# Minibinder variants against Protein required for attachment to host cells

The target is Protein required for attachment to host cells, from Pseudomonadota.

Target sequence: MLTNGSTWFLVADGRRARVLIEERRGANLEAPADLAMEISEDELYDAQDRPPRSFDRVGAGRHAMDKGRSLHEQEETNFLNRVAERIVDADKQRRFDHLVIAAPPRALGILREKLAAVQSRIRAETPKDLLDEPEPKLRERLQELLR

Starting binder sequence: SLELYYDMYYYLYAIAEGEKEYVEELINYLEGEEKIVESEEAKEIIKKTLNFLNKVSGGLSEEEFKKKIGELRKEIEEIIKEVKEIIEELEANQ

This is the structural model for those sequences.
């Protein structure tokens, strides 16, 4: 059972993210709108701004190190990096004591790599996309992760 | 890279919990990664993981899949542990 302190529940997939906040153990979960994020044109625009295909084909050998990811996977990775940056910034501002993450496996992997600096605050994680869960059920499932 | 190992860890975690849809997704991901990784350690863990995944792939029902995962519990847990240890080593060296 977790000690006292505020808990942030990051619920994300490759296109959306939310944070639900339990200000102390047993408090109602708040879901601030300013912590809701969606994939944006900035993630798509970066992909469209890449060098022409001729550069990619003519022997940029470093592109052979691309992880076999599609363009859509790169867009989702860009978004999740922005989500992770928001969490890291919140940690620097000491806005939470405990972090819980619910996201599909690939999203979790991306987030966890970028959240290494806040690893000591991560109390639980589940490789599930919970963004479409109805609010009462979502709250129940998130709080069960802390048991 | 660290991305590879984190991806493997969380895919395997979901598969171990009985989420069969991620088996084919991880196979496809690792077959792509196998072609470009340079590290012998990465090649070895990818091959071990693909060998495991092939035992549980195919058109299994949800019930058949969960039964097969239960039979292979020790194997998947050892792979997960190996992947986590690689992650920890890489993070300790940053």
């Amino acid at each position: 059972m977790l000690t006292n302190g505020s808990t942030w529940f990051l619920v994300a997939d490759g296109r959306r993210a939310r944070v639900l906040i339990e200000e102390r153990r047993g408090a109602n979960l708040e879901a601030p709108a300013d912590l809701a994020m969606e994939i944006s044109e900035d993630e798509l625009y970066d992909a469209q701004d890449r060098p022409p295909r001729s550069f990619d084909r003519v022997g940029a050998g470093r592109h052979a190190m691309d992880k076999g990811r599609s363009l859509h996977e790169q867009e989702e990775t860009n978004f999740l990096n922005r989500v992770a940056e928001r969490i890291v910034d919140a940690d620097k501002q000491r806005r939470f004591d405990h972090l819980v993450i619910a996201a599909p496996p690939r999203a979790l992997g991306i987030l966890r790599e970028k959240l290494a600096a806040v690893q000591s605050r991560i109390r639980a994680e589940t490789p599930k996309d919970l963004l479409d869960e109805p609010e009462p059920k979502l709250r129940e499932r998130l709080q069960e992760l802390l048991r | 890279s660290l991305e590879l190992y984190y991806d493997m860890y969380y895919y395997l975690y979901a598969i171990a919990e009985g989420e069969k849809e991620y088996v084919e997704e991880l196979i496809n991901y690792l077959e792509g990664e196998e072609k470009i990784v340079e590290s012998e350690e990465a090649k070895e863990i990818i091959k071990k993981t693909l060998n495991f995944l092939n035992k549980v792939s195919g058109g299994l029902s949800e019930e058949e899949f969960k039964k097969k995962i239960g039979e292979l519990r020790k194997e998947i847990e050892e792979i997960i542990k190996e992947v986590k240890e690689i992650i920890e080593e890489l993070e300790a060296n940053q």

Nothing here is measured experimentally: all structures and binding effects are computational predictions.

## Step 1: I36R

Incorporating I36R is predicted to leave affinity about where it is. Binder I36, on helix 2, only grazes target M65, and the longer, positively charged arginine finds no lasting partner. Little appears to be lost or gained, and the starting design remains the parent, the best design so far.

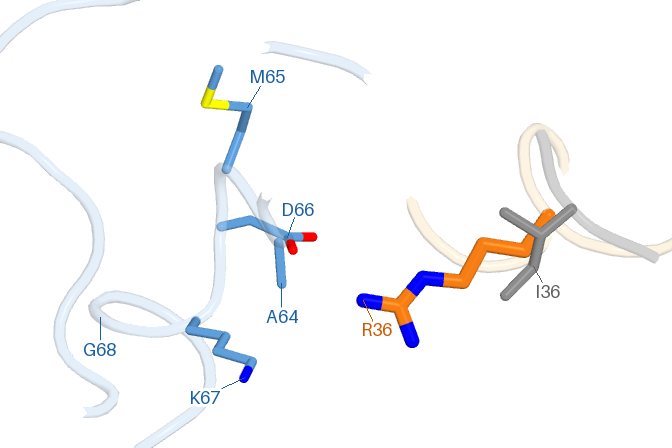
Close-up of I36R, with the old side chain in gray, the new one in orange, and target residues A64 through G68 in blue. These views use one predicted model apiece and draw its polar contacts as dashes; some don't hold up in repeat predictions, and the text doesn't count them.

## Step 2: E33D

Following E33D, the modelled complex shows essentially unchanged binding. The substitution shortens an acidic side chain on binder helix 2 while keeping its charge. The pose shifts, but neither residue holds a contact with the target, which probably explains the indifference. The parent stays.

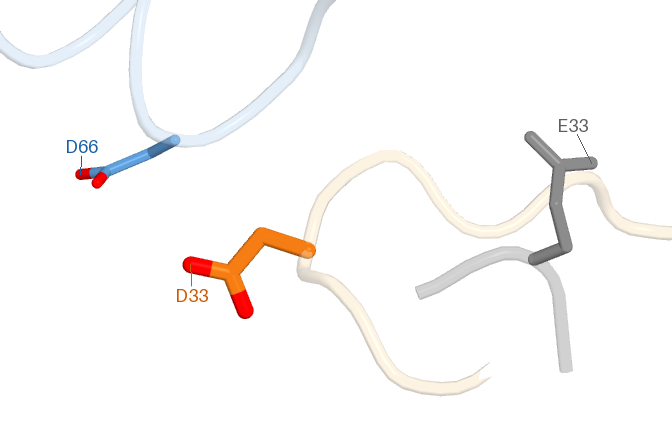
E33D and target D66, with the old binder laid onto the new pose.

## Step 3: E3G and Y13L

With E3G and Y13L together, the variant is predicted to outperform the parent by a wide margin. Both positions lie on binder helix 1. E3 forms a salt bridge with target R69 but also sits near the like charge of target E113. Glycine gives up both interactions and makes a backbone hydrogen bond to target R62. Binder Y13 rests against target P127, which the smaller leucine hardly reaches.

The pose shifts, and binder Y6 gains a hydrogen bond to target R112. A better seating of the helix may account for the gain, but this step cannot assign it to either substitution. Both carry forward.

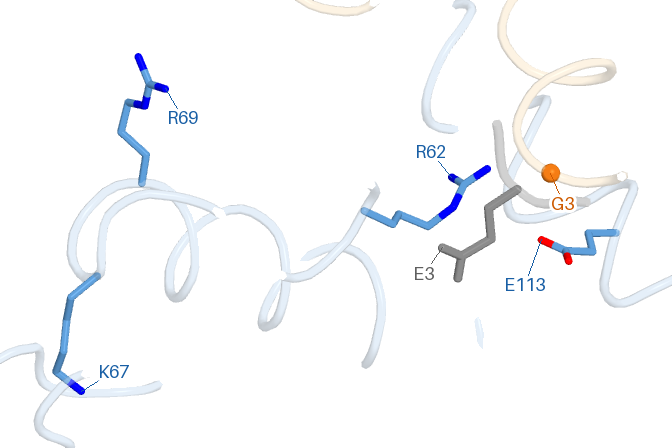
E3G, shown with target R62, K67, R69 and E113.

## Step 4: Y11H

The substitution here is Y11H, and predicted binding improves. On binder helix 1, tyrosine and histidine both lie against target P105 and R106, so the contacts alone do not explain the difference. The pose shifts, and the smaller ring may let the helix settle more comfortably. H11 joins the parent.

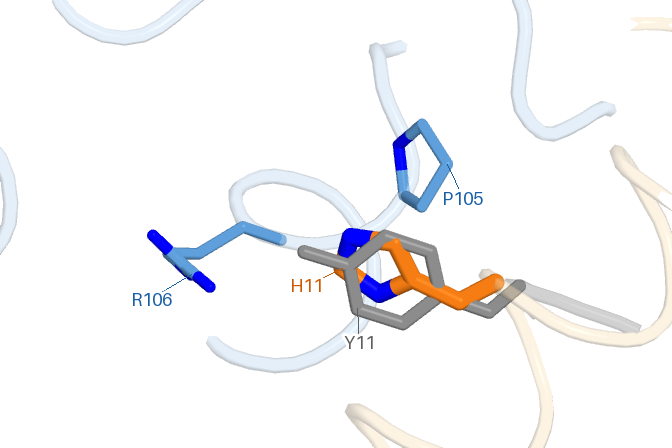
Y11H beside target P105 and R106.

## Step 5: Y6R and Y10H

The pair Y6R and Y10H is expected to be highly detrimental to binding relative to the parent. On binder helix 1, Y6 covers target G109, R112 and E113 and hydrogen-bonds to R112. One turn along, Y10 nestles among target P105, L108, G109, R112 and E125, with hydrogen bonds to R112 and E125.

The variant cannot be placed reliably on the target. Because target G109 has no side chain, it plausibly leaves a shallow hollow that suits broad aromatic rings, and a flexible arginine and a shorter histidine may fill it poorly. Neither substitution is kept.

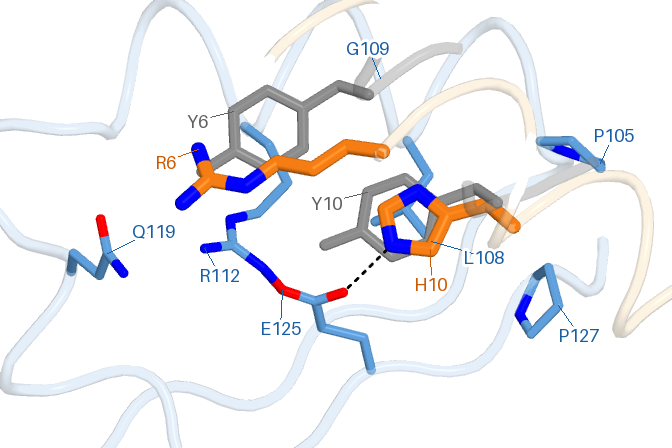
Y6R and Y10H, with target residues including P105, L108, G109, R112 and E125.

## Step 6: D7W and Y10M

Predicted affinity after D7W and Y10M is sharply reduced. In the parent, D7 on helix 1 just brushes target R106, while the variant has no dependable bound arrangement. Methionine lacks the ring and hydroxyl that binder Y10 uses, and tryptophan may be too bulky at position 7. Either could be responsible, and the parent stays.

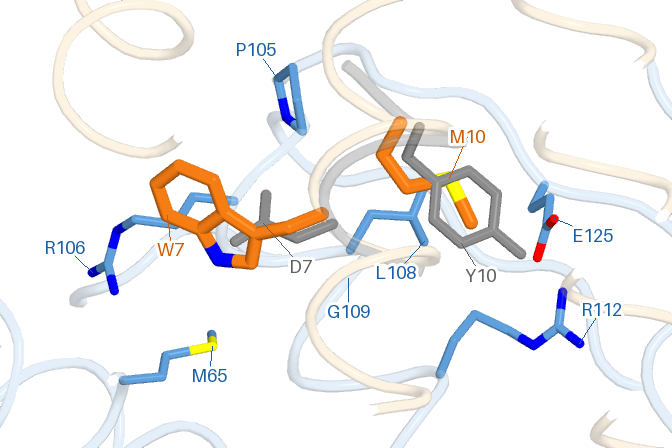
D7W and Y10M, with target residues including P105, R106, R112 and E125.

## Step 7: Y22I

Incorporating Y22I is predicted to reduce affinity greatly. Binder Y22 reaches from helix 2 to lie against target P105, whereas isoleucine makes only glancing contact. Aromatic faces pair well with proline rings, and a short, beta-branched side chain probably cannot supply the same surface. Y22 is retained.

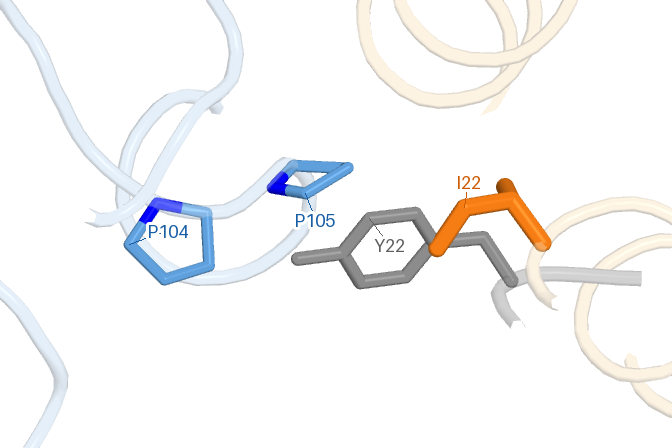
Y22I next to target P104 and P105.

## Step 8: L2R and H11D

Following L2R and H11D, the modelled complex shows severely impaired binding. In the parent, L2 at the start of helix 1 skims target E113, and H11 sits against target P105 and R106. No trustworthy pose emerges for the variant. Replacing the histidine ring with a small carboxylate that is costly to bury seems the likelier cause, though the substitutions are not separated. Both are dropped.

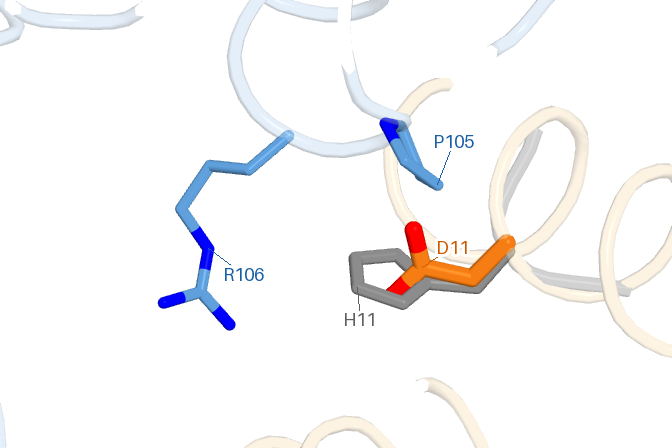
H11D with target P105 and R106, the variant laid onto the earlier design's pose.

## Step 9: E17H

If E17H is made, the parent is predicted to remain the better binder. E17, on binder helix 1, forms a salt bridge with target K128, and histidine keeps no stable contact with the target. The decline probably reflects the lost charge pair, which a mostly neutral histidine cannot replace. E17 stays.

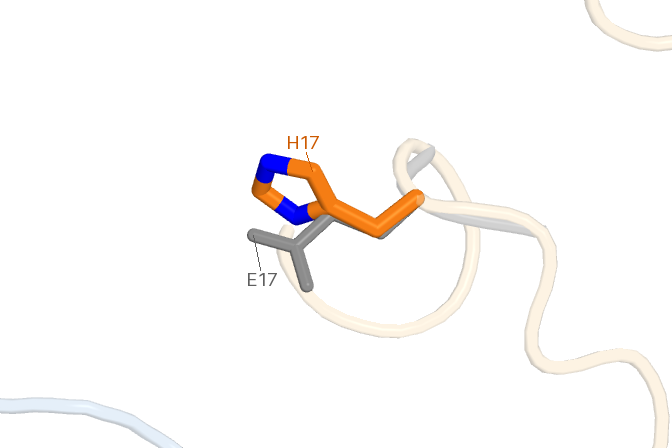
E17H, with the old binder laid onto the new pose and no target residue near enough to draw.

## Step 10: Y22L

For Y22L, the computed consequence is that binding worsens. Leucine maintains the packing against target P105, but binder Y6 loses its hydrogen bond to target R112. The penalty is milder than with isoleucine, consistent with leucine reaching the proline better. Both results suggest that an aliphatic side chain is an incomplete substitute for tyrosine here, and the parent keeps Y22.

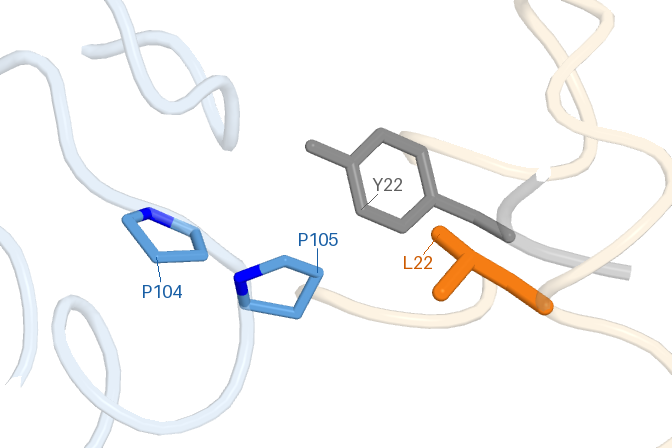
Y22L next to target P104 and P105.

## Step 11: G3E

G3E is expected to be roughly neutral for binding relative to the parent. In the current parent, G3 only brushes target E113. Restoring glutamate puts a like charge near that residue, shifts the pose and removes the hydrogen bond from binder Y6 to target R112. These contacts do not explain the even outcome.

Glycine thus appears dispensable in this background. That hints at a role for Y13L in step 3, although position 11 has changed since. The parent keeps G3.

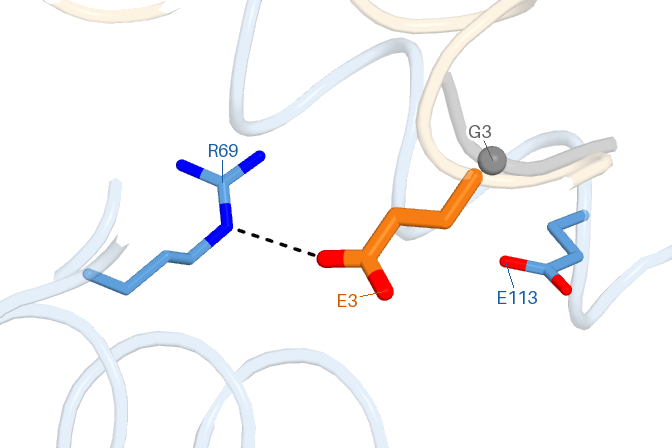
G3E, shown with target R69 and E113.

## Step 12: Y6E and D7E

Computed affinity after Y6E and D7E is much lower. Binder position 6 loses its packing across target G109, R112 and E113 and its hydrogen bond to R112, and now holds a negative charge near E113. Binder E7 does settle against target R106, but the pose shifts and E19, in a binder loop, loses its salt bridge to target K128. Trading an aromatic contact for repulsion is a plausible main cause, though it is not isolated. The parent stays.

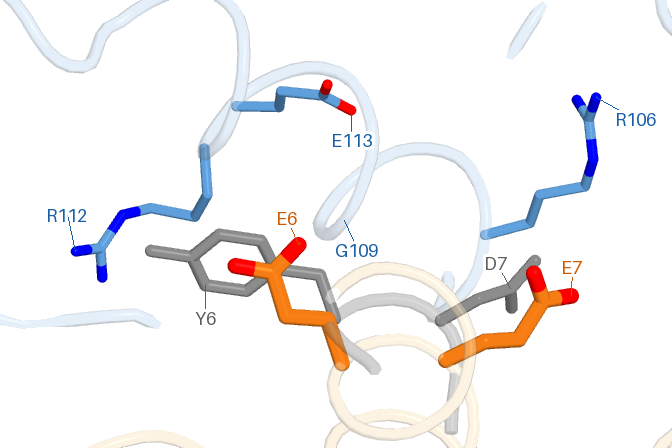
Y6E and D7E with target R106, G109, R112 and E113.

## Step 13: Y6H and Y10L

Incorporating Y6H and Y10L is predicted to cut affinity steeply. The binder's tyrosines cover the target helix around G109 and hydrogen-bond to target R112, and without them its placement is uncertain. Histidine keeps a ring and leucine keeps hydrophobicity, but together they apparently fail to reproduce tyrosine's reach and polar tip. Neither carries forward.

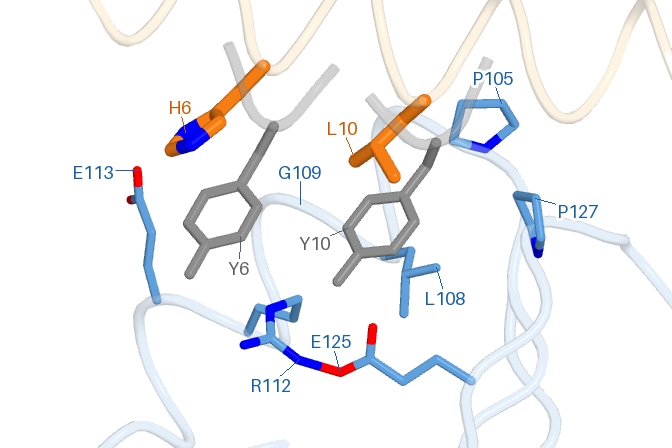
Y6H and Y10L, with target residues including P105, G109, R112, E113 and E125.

## Step 14: Y6N and Y10R

Following Y6N and Y10R, the complex shows far weaker predicted binding. There is no reliable pose from which to read new contacts. Asparagine and arginine can both form hydrogen bonds, so that ability alone seems insufficient to replace the tyrosines over target G109 and R112. The parent is unchanged.

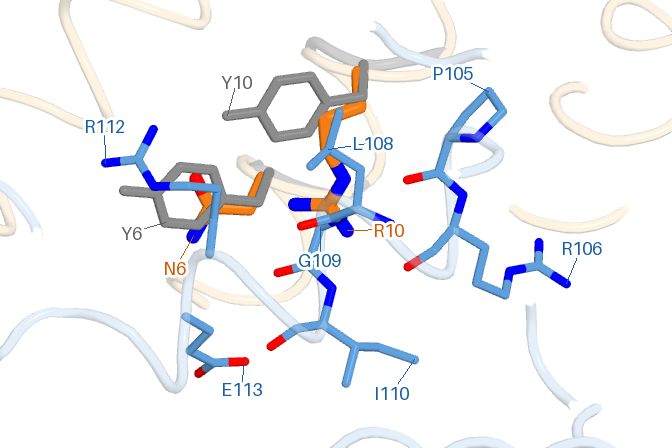
Y6N and Y10R laid onto the earlier design's pose, with target residues including P105, G109, R112 and E113.

## Step 15: H11Y and E91Q

If H11Y and E91Q go ahead, the parent is expected to be the stronger binder. Tyrosine at binder position 11 meets target P105 and R106 as histidine does, with a shift in pose. On binder helix 4, E91 lightly touches target R112 and Q119, while glutamine hydrogen-bonds to Q119. The decline agrees with the preference for histidine in step 4, but the separate effect of E91Q is unknown. Both are set aside.

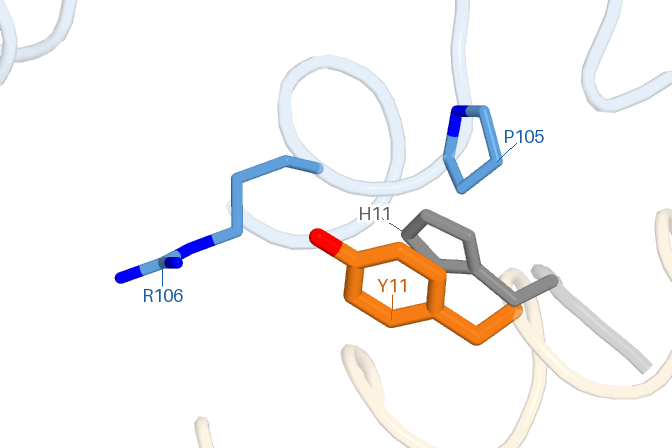
H11Y beside target P105 and R106.

## Step 16: D7Q

This step tests D7Q, and predicted binding improves greatly. Where binder D7 scarcely reaches target R106, glutamine lies against it and hydrogen-bonds to its backbone. Glutamine is longer by a methylene, and its amide can donate a hydrogen bond, which a charged carboxylate cannot. That combination of reach and chemistry probably explains why a neutral residue does better than an acid, even beside an arginine. Q7 enters the parent.

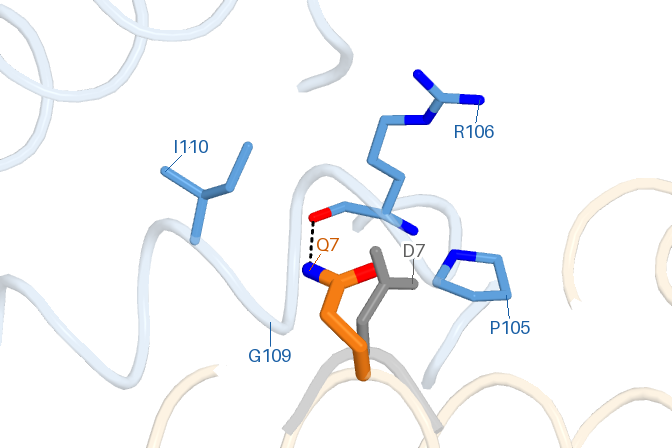
D7Q with target P105, R106, G109 and I110.

## Step 17: Y10R

Y10R is predicted to be strongly detrimental to binding relative to the parent. Binder Y10 now contacts target P127 as well as P105, L108, G109, R112 and E125, and still hydrogen-bonds to R112 and E125. With arginine, no convincing pose is found.

This single substitution shows that a change at position 10 can undo the modelled interface even with Y6 intact. Arginine might in principle pair with target E125, but it removes the aromatic ring and probably brings positive charge close to target R112. Y10 stays.

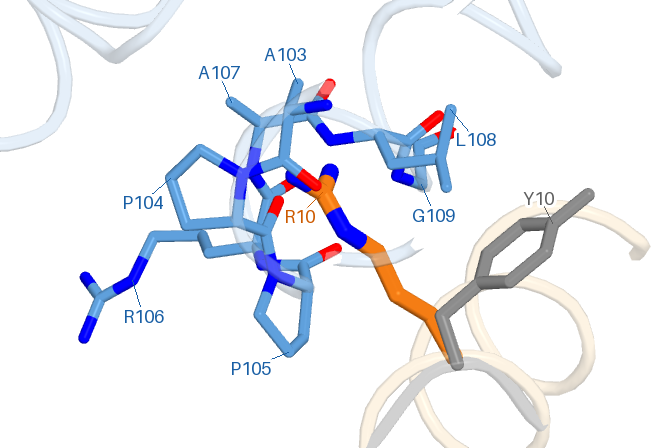
Y10R laid onto the earlier design's pose, with target residues A103 through G109.

## Step 18: Q7E and E91T

Expected affinity after Q7E and E91T is reduced. Binder E7 still rests on target R106 but loses the hydrogen bond to its backbone, consistent with a need for the amide. In this parent, E91 forms a salt bridge with target R112 and leans on target Q119, whereas the shorter threonine holds no persistent contact. Either loss could contribute, and neither substitution is kept.

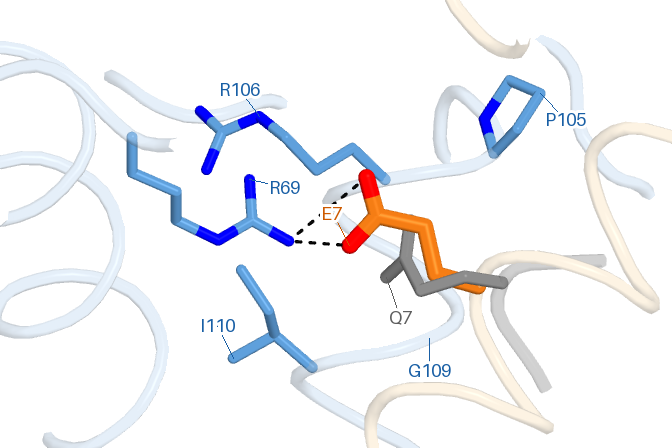
Q7E with target R69, P105, R106, G109 and I110.

## The design with E3G, D7Q, Y11H and Y13L

The best design overall is the parent formed in step 16, carrying E3G, D7Q, Y11H and Y13L. It is predicted to bind far better than the starting design, and its interface is modelled with confidence.

Final binder sequence: SLGLYYQMYYHLLAIAEGEKEYVEELINYLEGEEKIVESEEAKEIIKKTLNFLNKVSGGLSEEEFKKKIGELRKEIEEIIKEVKEIIEELEANQ

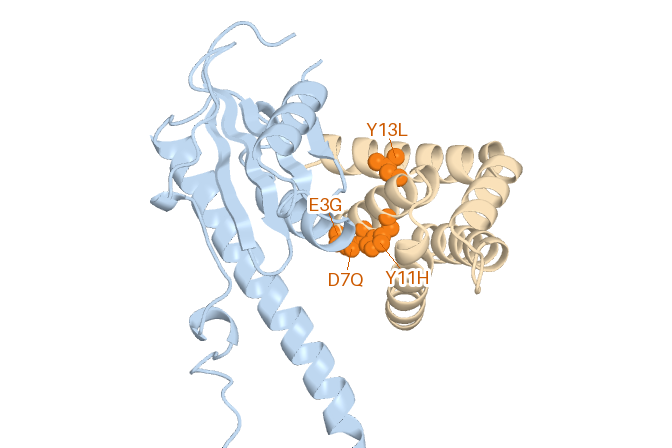
The whole final complex, with the target in pale blue, the binder in pale orange, and side chains that differ from the start as orange spheres.

## What the target wants from a binder

The predictions favor a binder helix that lays Y6 and Y10 over the target helix around G109. Both tyrosines combine ring packing with hydrogen bonding to target R112, and Y10 also bonds to target E125. Beside them, the preferred residues are glutamine at binder position 7, reaching the backbone of target R106, and histidine rather than tyrosine at position 11. At binder position 22, tyrosine suits target P105 better than leucine and much better than isoleucine.

Acidic residues appear useful where they meet the target's positive charges: binder E17 with target K128 and, less certainly, binder E91 with target R112. Binder positions 3, 33 and 36 tolerate the single substitutions tried, while the support for L13 is indirect.

The predictions argue against replacing the tyrosines at binder positions 6, 10 and 22, or giving up the charge at 17. Acids at positions 6, 7 and 11 also look best avoided, with the caution that every substitution at position 6, like H11D and glutamate at position 7, is tested only alongside another change.